# Shaping a minibinder against an HPr phosphocarrier protein

A histidine sits in a loop at the edge of this binding site, with two arginines close by in the sequence. It belongs to our target, an HPr family phosphocarrier protein from Pseudomonadota, and beside it lies a helical surface bearing methionines and other nonpolar side chains. Every structure and outcome here reflects a computer model's reading of the interface, and none comes from an experiment.

The target sequence is: MNRCIRMVTIENKRGLHARASMAFVTLATAQPVELTVEKDGNTASGTSILDLMMLGAAKGDTISISAEGDGADGAVQALVALVEARFNEE

Our 93-residue minibinder starts as: SLKDRIKDIKEFKKLIKENPENEELSVLIKVLKEIAEKEKPSIYKALEKLEKGEDVENITDEEINEIYDLMDENDDEIDKKFLKEMKELRKKQ

Computed backbone of the complex, before any changes:
Amino acid sequence: MNRCIRMVTIENKRGLHARASMAFVTLATAQPVELTVEKDGNTASGTSILDLMMLGAAKGDTISISAEGDGADGAVQALVALVEARFNEE
Amino acid sequence: SLKDRIKDIKEFKKLIKENPENEELSVLIKVLKEIAEKEKPSIYKALEKLEKGEDVENITDEEINEIYDLMDENDDEIDKKFLKEMKELRKKQ
């Protein structure tokens, strides 16, 4: 069973606010595996806007994105790329 | 810009069409409608279509982009209202 985990730093000004979390959920829901996001020991489902916002991830914070199963590597990499693209915002 | 957002917009329309009973999306759209009514009335009908899951295919990419702009321009208010509404919903569950 494949397991993938990547650490990524939040670089957009607003962090995981409603729109960024919506963009994350939109992409995560299209993936063949479930994604988990973690910050400071707190976890969030990658398909819950509320869970993601409740992490309180701000610019400069590091989060982990993980998944298990077939397609985990591709799914994690896609979400990391979204974060690295600053959720297509400033 | 619309160009930077095109992929996200297409996936978002798909998400709405395929997940008509998603409580979090429904609450977010409701909050957006309340803000759009006063801040950007021109997209209110597009938000109604999203809320009801009706005629979603007829919502233009530009209209979705304007909804994204509304979210960026009203970030704090949206966050506060969304979190408040979701806190209330989770208390009932």

The binder meets the target through helices 1, 2 and 4. All mutations are in the binder, and each design is built on and compared with the best so far, which we call the reference.

## 1. M71I

Binder Met71, in helix 4, rests against target Arg19 and Met22. What does isoleucine do in its place?

The design is predicted to bind more weakly. Ile71 keeps Arg19 but loses Met22, probably because a shorter, branched side chain lacks methionine's flexible reach.

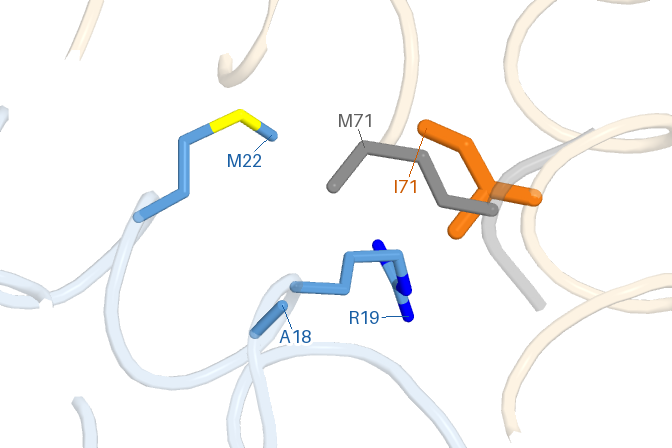
M71I beside target Ala18, Arg19 and Met22, with the old side chain gray, the new one orange and target residues blue. Throughout, dashed lines are the polar contacts of just the one model drawn; a bond that most other predictions lack is treated as absent in the text.

## 2. L15F

Leu15, in binder helix 1, lies against target Thr26 and Thr29. How does an aromatic ring fare here?

Computed binding goes up, and L15F enters the reference. Phe15 keeps both threonines and adds target Val25. The broader side chain likely buries more of this helix's nonpolar surface.

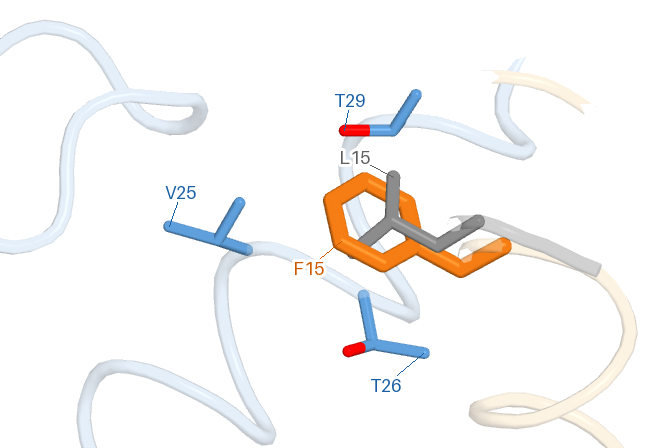
L15F with target Val25, Thr26 and Thr29.

## 3. M71Q + L83V

In binder helix 4, Met71 touches target Arg19 and Met22, while Leu83 touches Met53. What follows from making the first polar and the second smaller?

Predicted binding is about level, so the reference stays. Gln71 loses Met22, Val83 adds target Leu50, and the salt bridge to target Arg14 passes from binder Asp76 to Asp72. Gains may offset losses, but we cannot separate the two mutations.

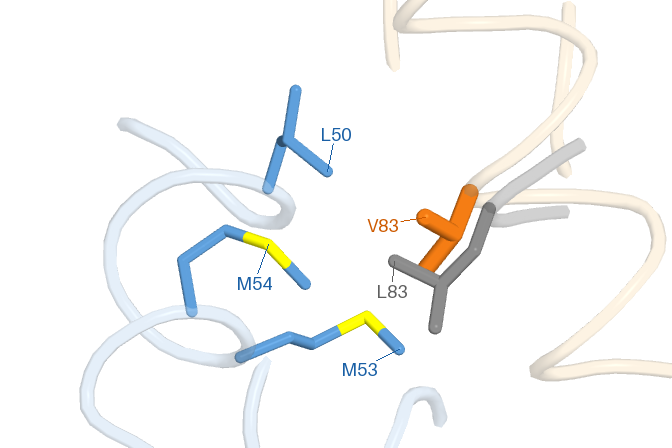
L83V with target Leu50, Met53 and Met54.

## 4. R90N

Arg90, late in binder helix 4, only grazes target Leu50 in the reference. What happens with a short, neutral asparagine?

The calculation has no real preference, and Arg90 stays. Asn90 also just brushes Leu50, suggesting that neither length nor charge contributes much here.

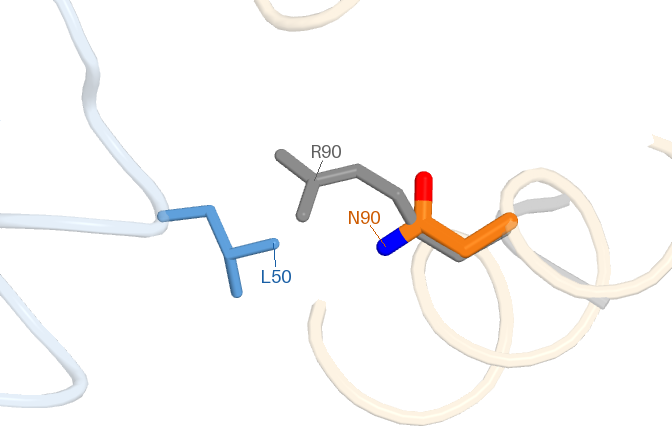
R90N beside target Leu50.

## 5. M71V

Binder Met71 spans target Arg19 and Met22. How does valine compare?

It is disfavored by the calculation. Val71 touches only Arg19, and binder Tyr68 also loses Met22. Isoleucine, glutamine and valine all miss that methionine, so the contact probably matters, although the glutamine design holds level with a second mutation present.

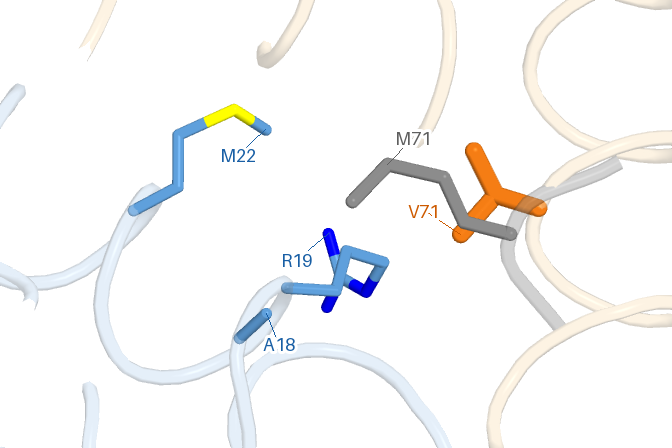
M71V with target Ala18, Arg19 and Met22.

## 6. L83F

Binder Leu83 leans on target Met53. What does phenylalanine make of this spot?

Computed binding barely moves, and we keep leucine. Phe83 touches both Leu50 and Met53, while binder Tyr68 picks up target Arg19 and Met71 picks up Ala18. The added contacts bring no clear benefit, so leucine may already cover enough.

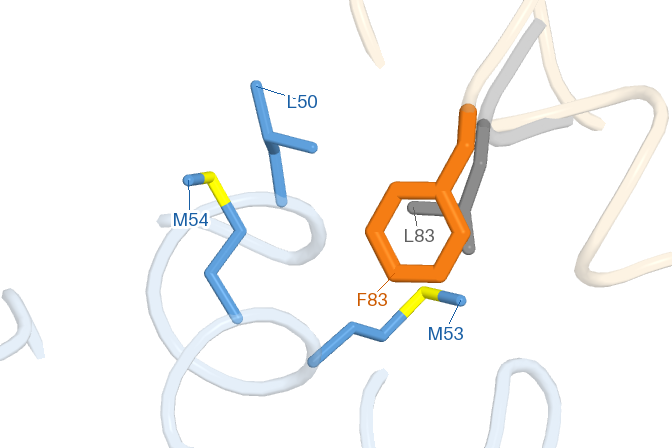
L83F with target Leu50, Met53 and Met54.

## 7. D76W

Asp76, in binder helix 4, forms a salt bridge with target Arg14. What if tryptophan replaces it?

The complex is predicted to be about as stable, leaving the reference unchanged. Trp76 finds no lasting contact, and neighboring Asp75 lets go of target His17. The bridge appears dispensable, perhaps because Asp75 also pairs with Arg14.

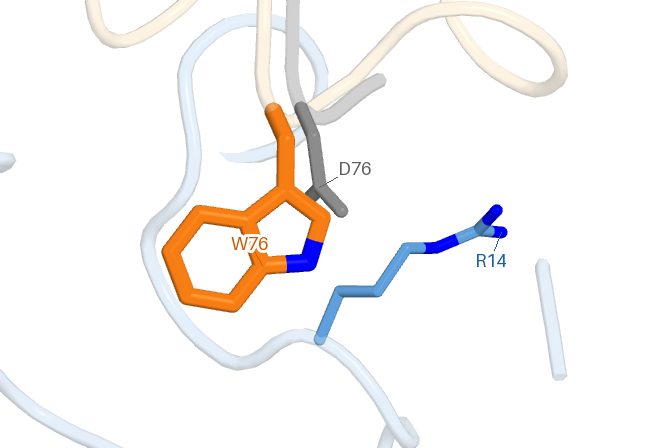
D76W near target Arg14.

## 8. F15L + F82W

Binder Phe15 covers target Val25, Thr26 and Thr29, and Phe82, in helix 4, sits on Ile49, Leu50 and Met53. What comes of restoring leucine at the first and enlarging the ring at the second?

The pair is computed to be strongly unfavorable, and the model cannot place the binder reliably. Since the starting design accommodates Leu15, suspicion falls on an oversized Trp82, but this comparison does not divide the loss between them.

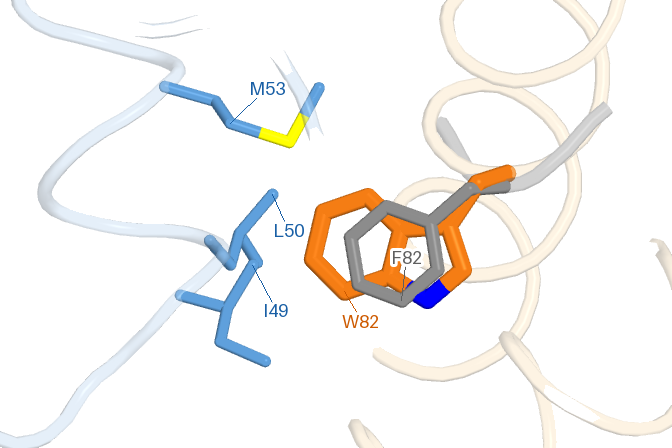
F82W with target Ile49, Leu50 and Met53.

## 9. F12L

Phe12, in binder helix 1, presses on target Met22. How does leucine perform there?

Predicted binding is essentially unchanged, and Phe12 remains. Leu12 makes only glancing contact with Met22 and Thr26. Other binder side chains surround Met22, which may make this ring easy to spare.

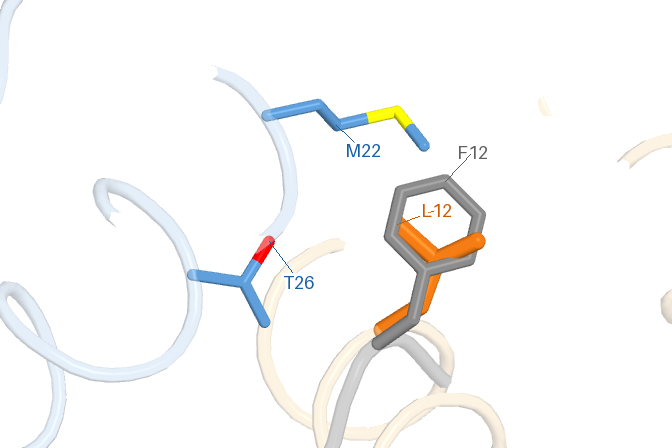
F12L with target Met22 and Thr26.

## 10. D75F

Asp75, in binder helix 4, lies against target Arg14 and His17, with a salt bridge to the first and a hydrogen bond to the second. What does phenylalanine do here?

The calculation rates it about equal, so it is not adopted. Phe75 rests on Arg14 alone, and binder Asp76 loses its bridge too. Packing a ring against arginine may make up for the missing polar contacts.

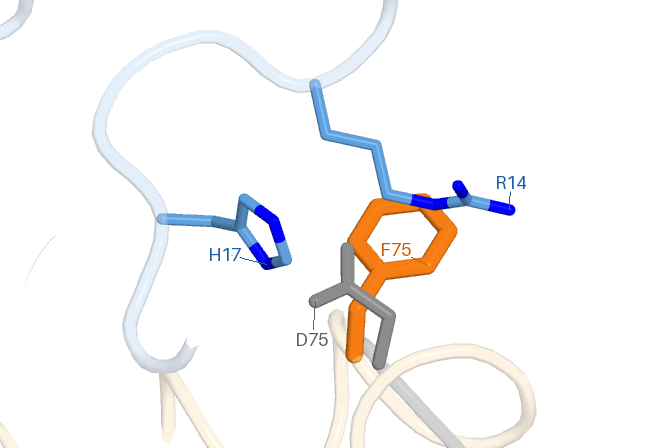
D75F with target Arg14 and His17.

## 11. R90Y

Binder Arg90 makes only light contact with target Leu50. Does tyrosine change the picture?

Computed binding holds steady, and so does the reference. Tyr90 settles onto Leu50, while binder Asp76 loses its bridge to Arg14. With asparagine also neutral, position 90 looks peripheral.

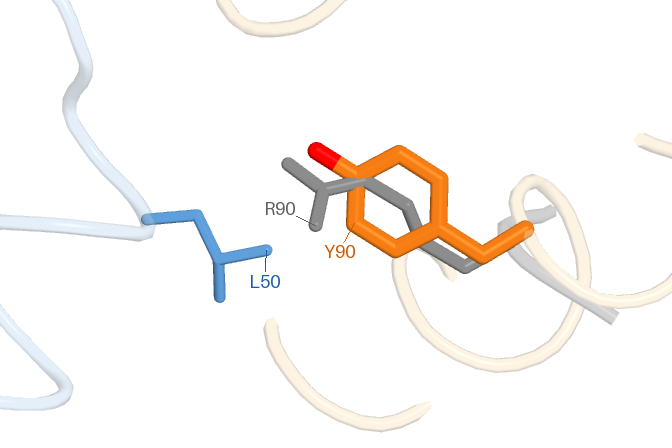
R90Y beside target Leu50.

## 12. E24A

Glu24, in binder helix 2, nestles against target Ser48, Ile49 and Leu50, hydrogen bonding to the serine and to the backbone of the other two. What happens when it becomes alanine?

The design is predicted to bind far more weakly. Ala24 loses these hydrogen bonds and scarcely reaches Ile49 and Leu50. Backbone NH groups at the start of a helix lack partners within it, and the carboxylate probably caps them.

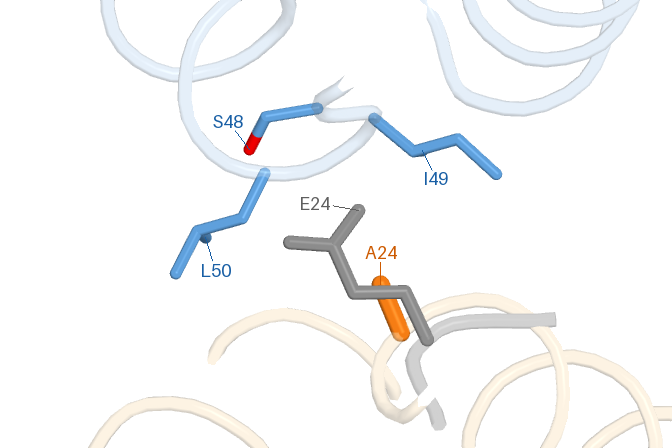
E24A with target Ser48, Ile49 and Leu50.

## 13. E24I

Binder Glu24 offers both packing and hydrogen bonds to target Ser48, Ile49 and Leu50. How does isoleucine, with more nonpolar bulk than alanine, compare with the glutamate?

It is predicted to destabilize the complex severely, and no dependable binding pose emerges. Neither replacement can accept a side-chain hydrogen bond, which points to the carboxylate as the important feature.

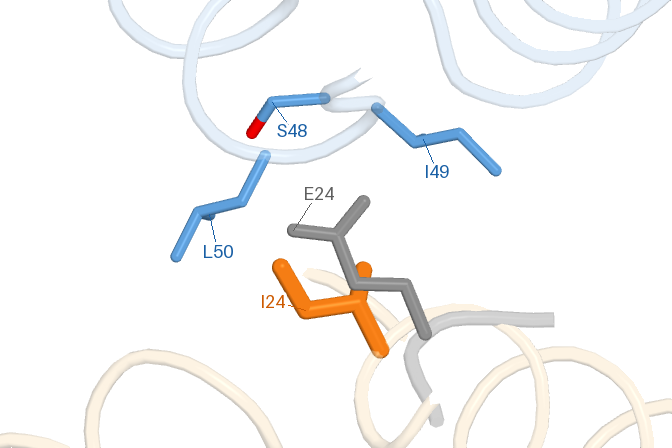
E24I with target Ser48, Ile49 and Leu50.

## 14. N19M

Asn19, in the binder loop after helix 1, skims target Thr29. What does methionine do from there?

It makes little difference to predicted binding and is set aside. Met19 has no persistent target contact, and small shifts elsewhere yield no net gain. This loop probably lies too far out to contribute.

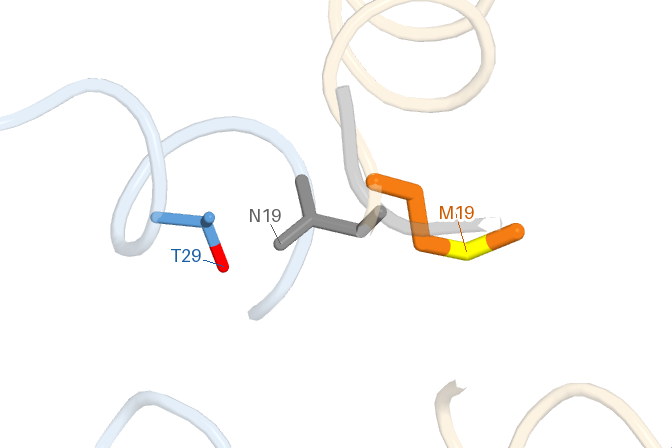
N19M near target Thr29.

## 15. F82R

Binder Phe82 sits among target Ile49, Leu50 and Met53. How does arginine fare in that company?

Computed binding goes down sharply, with no trustworthy pose to inspect. Burying a charge among nonpolar side chains is a likely cost. Together with the tryptophan design, this suggests a site selective for both size and chemistry.

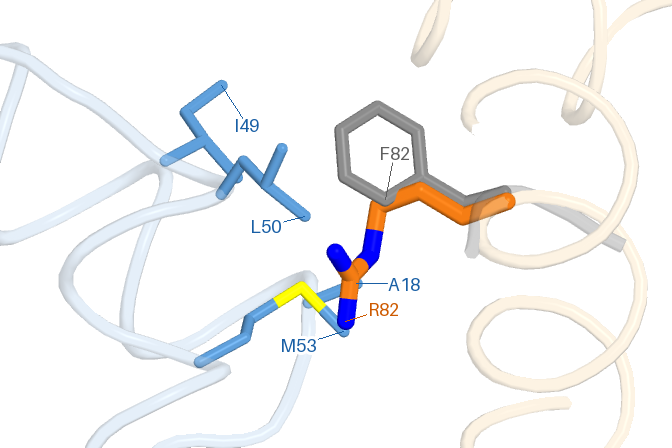
F82R laid onto the earlier design's pose, with target Ala18, Ile49, Leu50 and Met53.

## 16. D4E

Asp4, early in binder helix 1, hardly meets target Asn88. What does lengthening it to glutamate do?

The mutation is computed to be neutral, and Asp4 stays. Glu4 makes no stable contact, so this position likely faces mostly solvent.

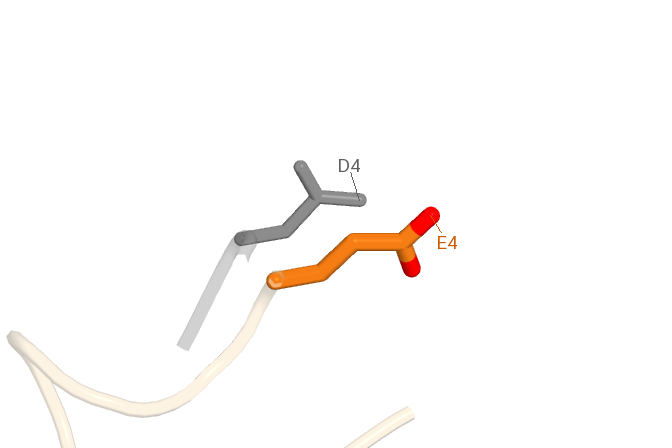
D4E, with no target residue close enough to be drawn.

## 17. D75H

Binder Asp75 pairs with the charge of target Arg14 and hydrogen bonds to His17. What if it becomes a histidine itself?

This design is predicted to bind more tightly and becomes the reference. His75 lies against both residues and hydrogen bonds to Arg14, although Asp75's bridge and that of binder Asp76 are gone. A polar ring may combine packing and hydrogen bonding better than either aspartate or phenylalanine.

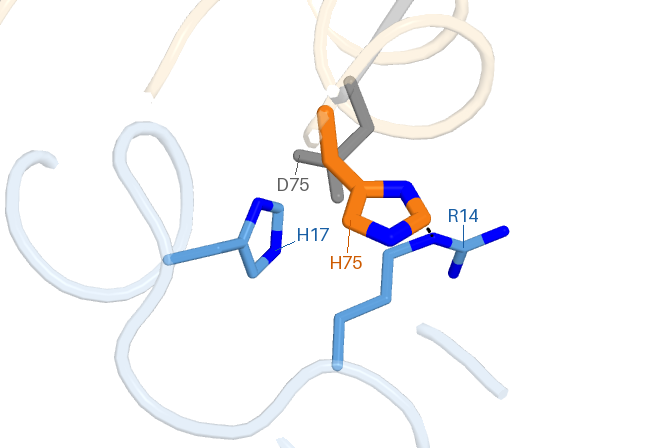
D75H with target Arg14 and His17.

## 18. L32T + Y68F

Leu32, in binder helix 2, has no regular target contact, while Tyr68, in helix 4, rests on target Arg19 and Met22. What results from making the first polar and removing the second's hydroxyl?

The pair is favored by the calculation, and both mutations join the reference. Thr32 stays clear of the target, and Phe68 keeps both partners. Binder Arg5 gains a hydrogen bond to the backbone of target Asn88, Asp72 gains one to His17, and Leu28 takes over Ala18 from Met71. The binder may be settling differently, but neither mutation can be credited alone.

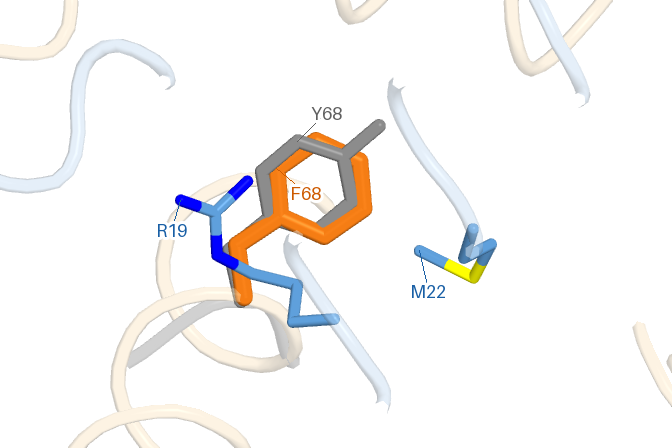
Y68F with target Arg19 and Met22.

## 19. E11D

Glu11, in binder helix 1, lightly touches target Thr26 and Ala30. What does the shorter aspartate do?

Predicted binding stays much the same, so Glu11 is retained. Asp11 brushes Thr26 and Leu27, and such faint contacts probably count for little either way.

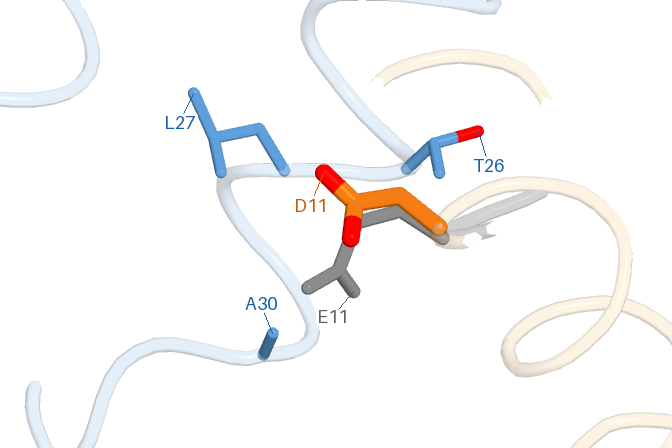
E11D with target Thr26, Leu27 and Ala30.

## What does this target want from a binder?

The best design is number 18, carrying L15F + L32T + Y68F + D75H. It is predicted to bind far more tightly than the starting design, with a confidently modelled interface.

Its sequence is: SLKDRIKDIKEFKKFIKENPENEELSVLIKVTKEIAEKEKPSIYKALEKLEKGEDVENITDEEINEIFDLMDENHDEIDKKFLKEMKELRKKQ

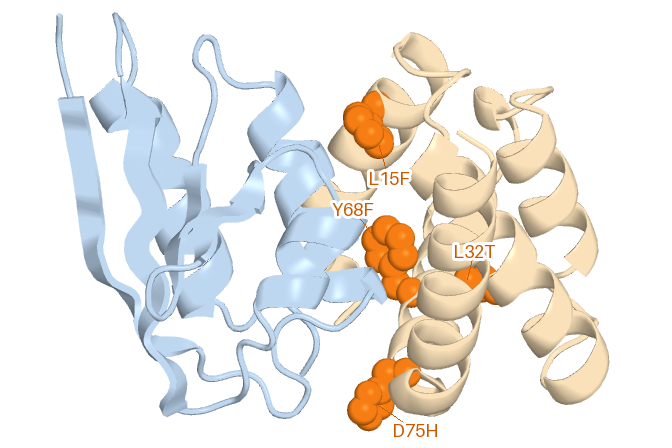
The final complex, with the target pale blue, the binder pale orange and side chains that differ from the start as orange spheres.

The predictions most strongly favor keeping two binder residues: Glu24, whose carboxylate meets target Ser48 and the backbone of Ile49 and Leu50, and Phe82, whose ring sits on Ile49, Leu50 and Met53. They also favor a long, flexible Met71 reaching target Met22, an aromatic Phe15 over Val25, Thr26 and Thr29, and a polar His75 ring against Arg14 and His17. Phe68, on target Arg19 and Met22, is supported only in combination with Thr32. Binder Asp72 and Asp79 make polar contacts around the histidine loop but remain untested.

Binder positions 4, 11, 12, 19, 76, 83 and 90 tolerate the replacements tried, and extra contacts or salt bridges do not by themselves ensure better computed binding. The predictions argue against nonpolar replacements for Glu24, short branched side chains at 71, and arginine or probably tryptophan at 82.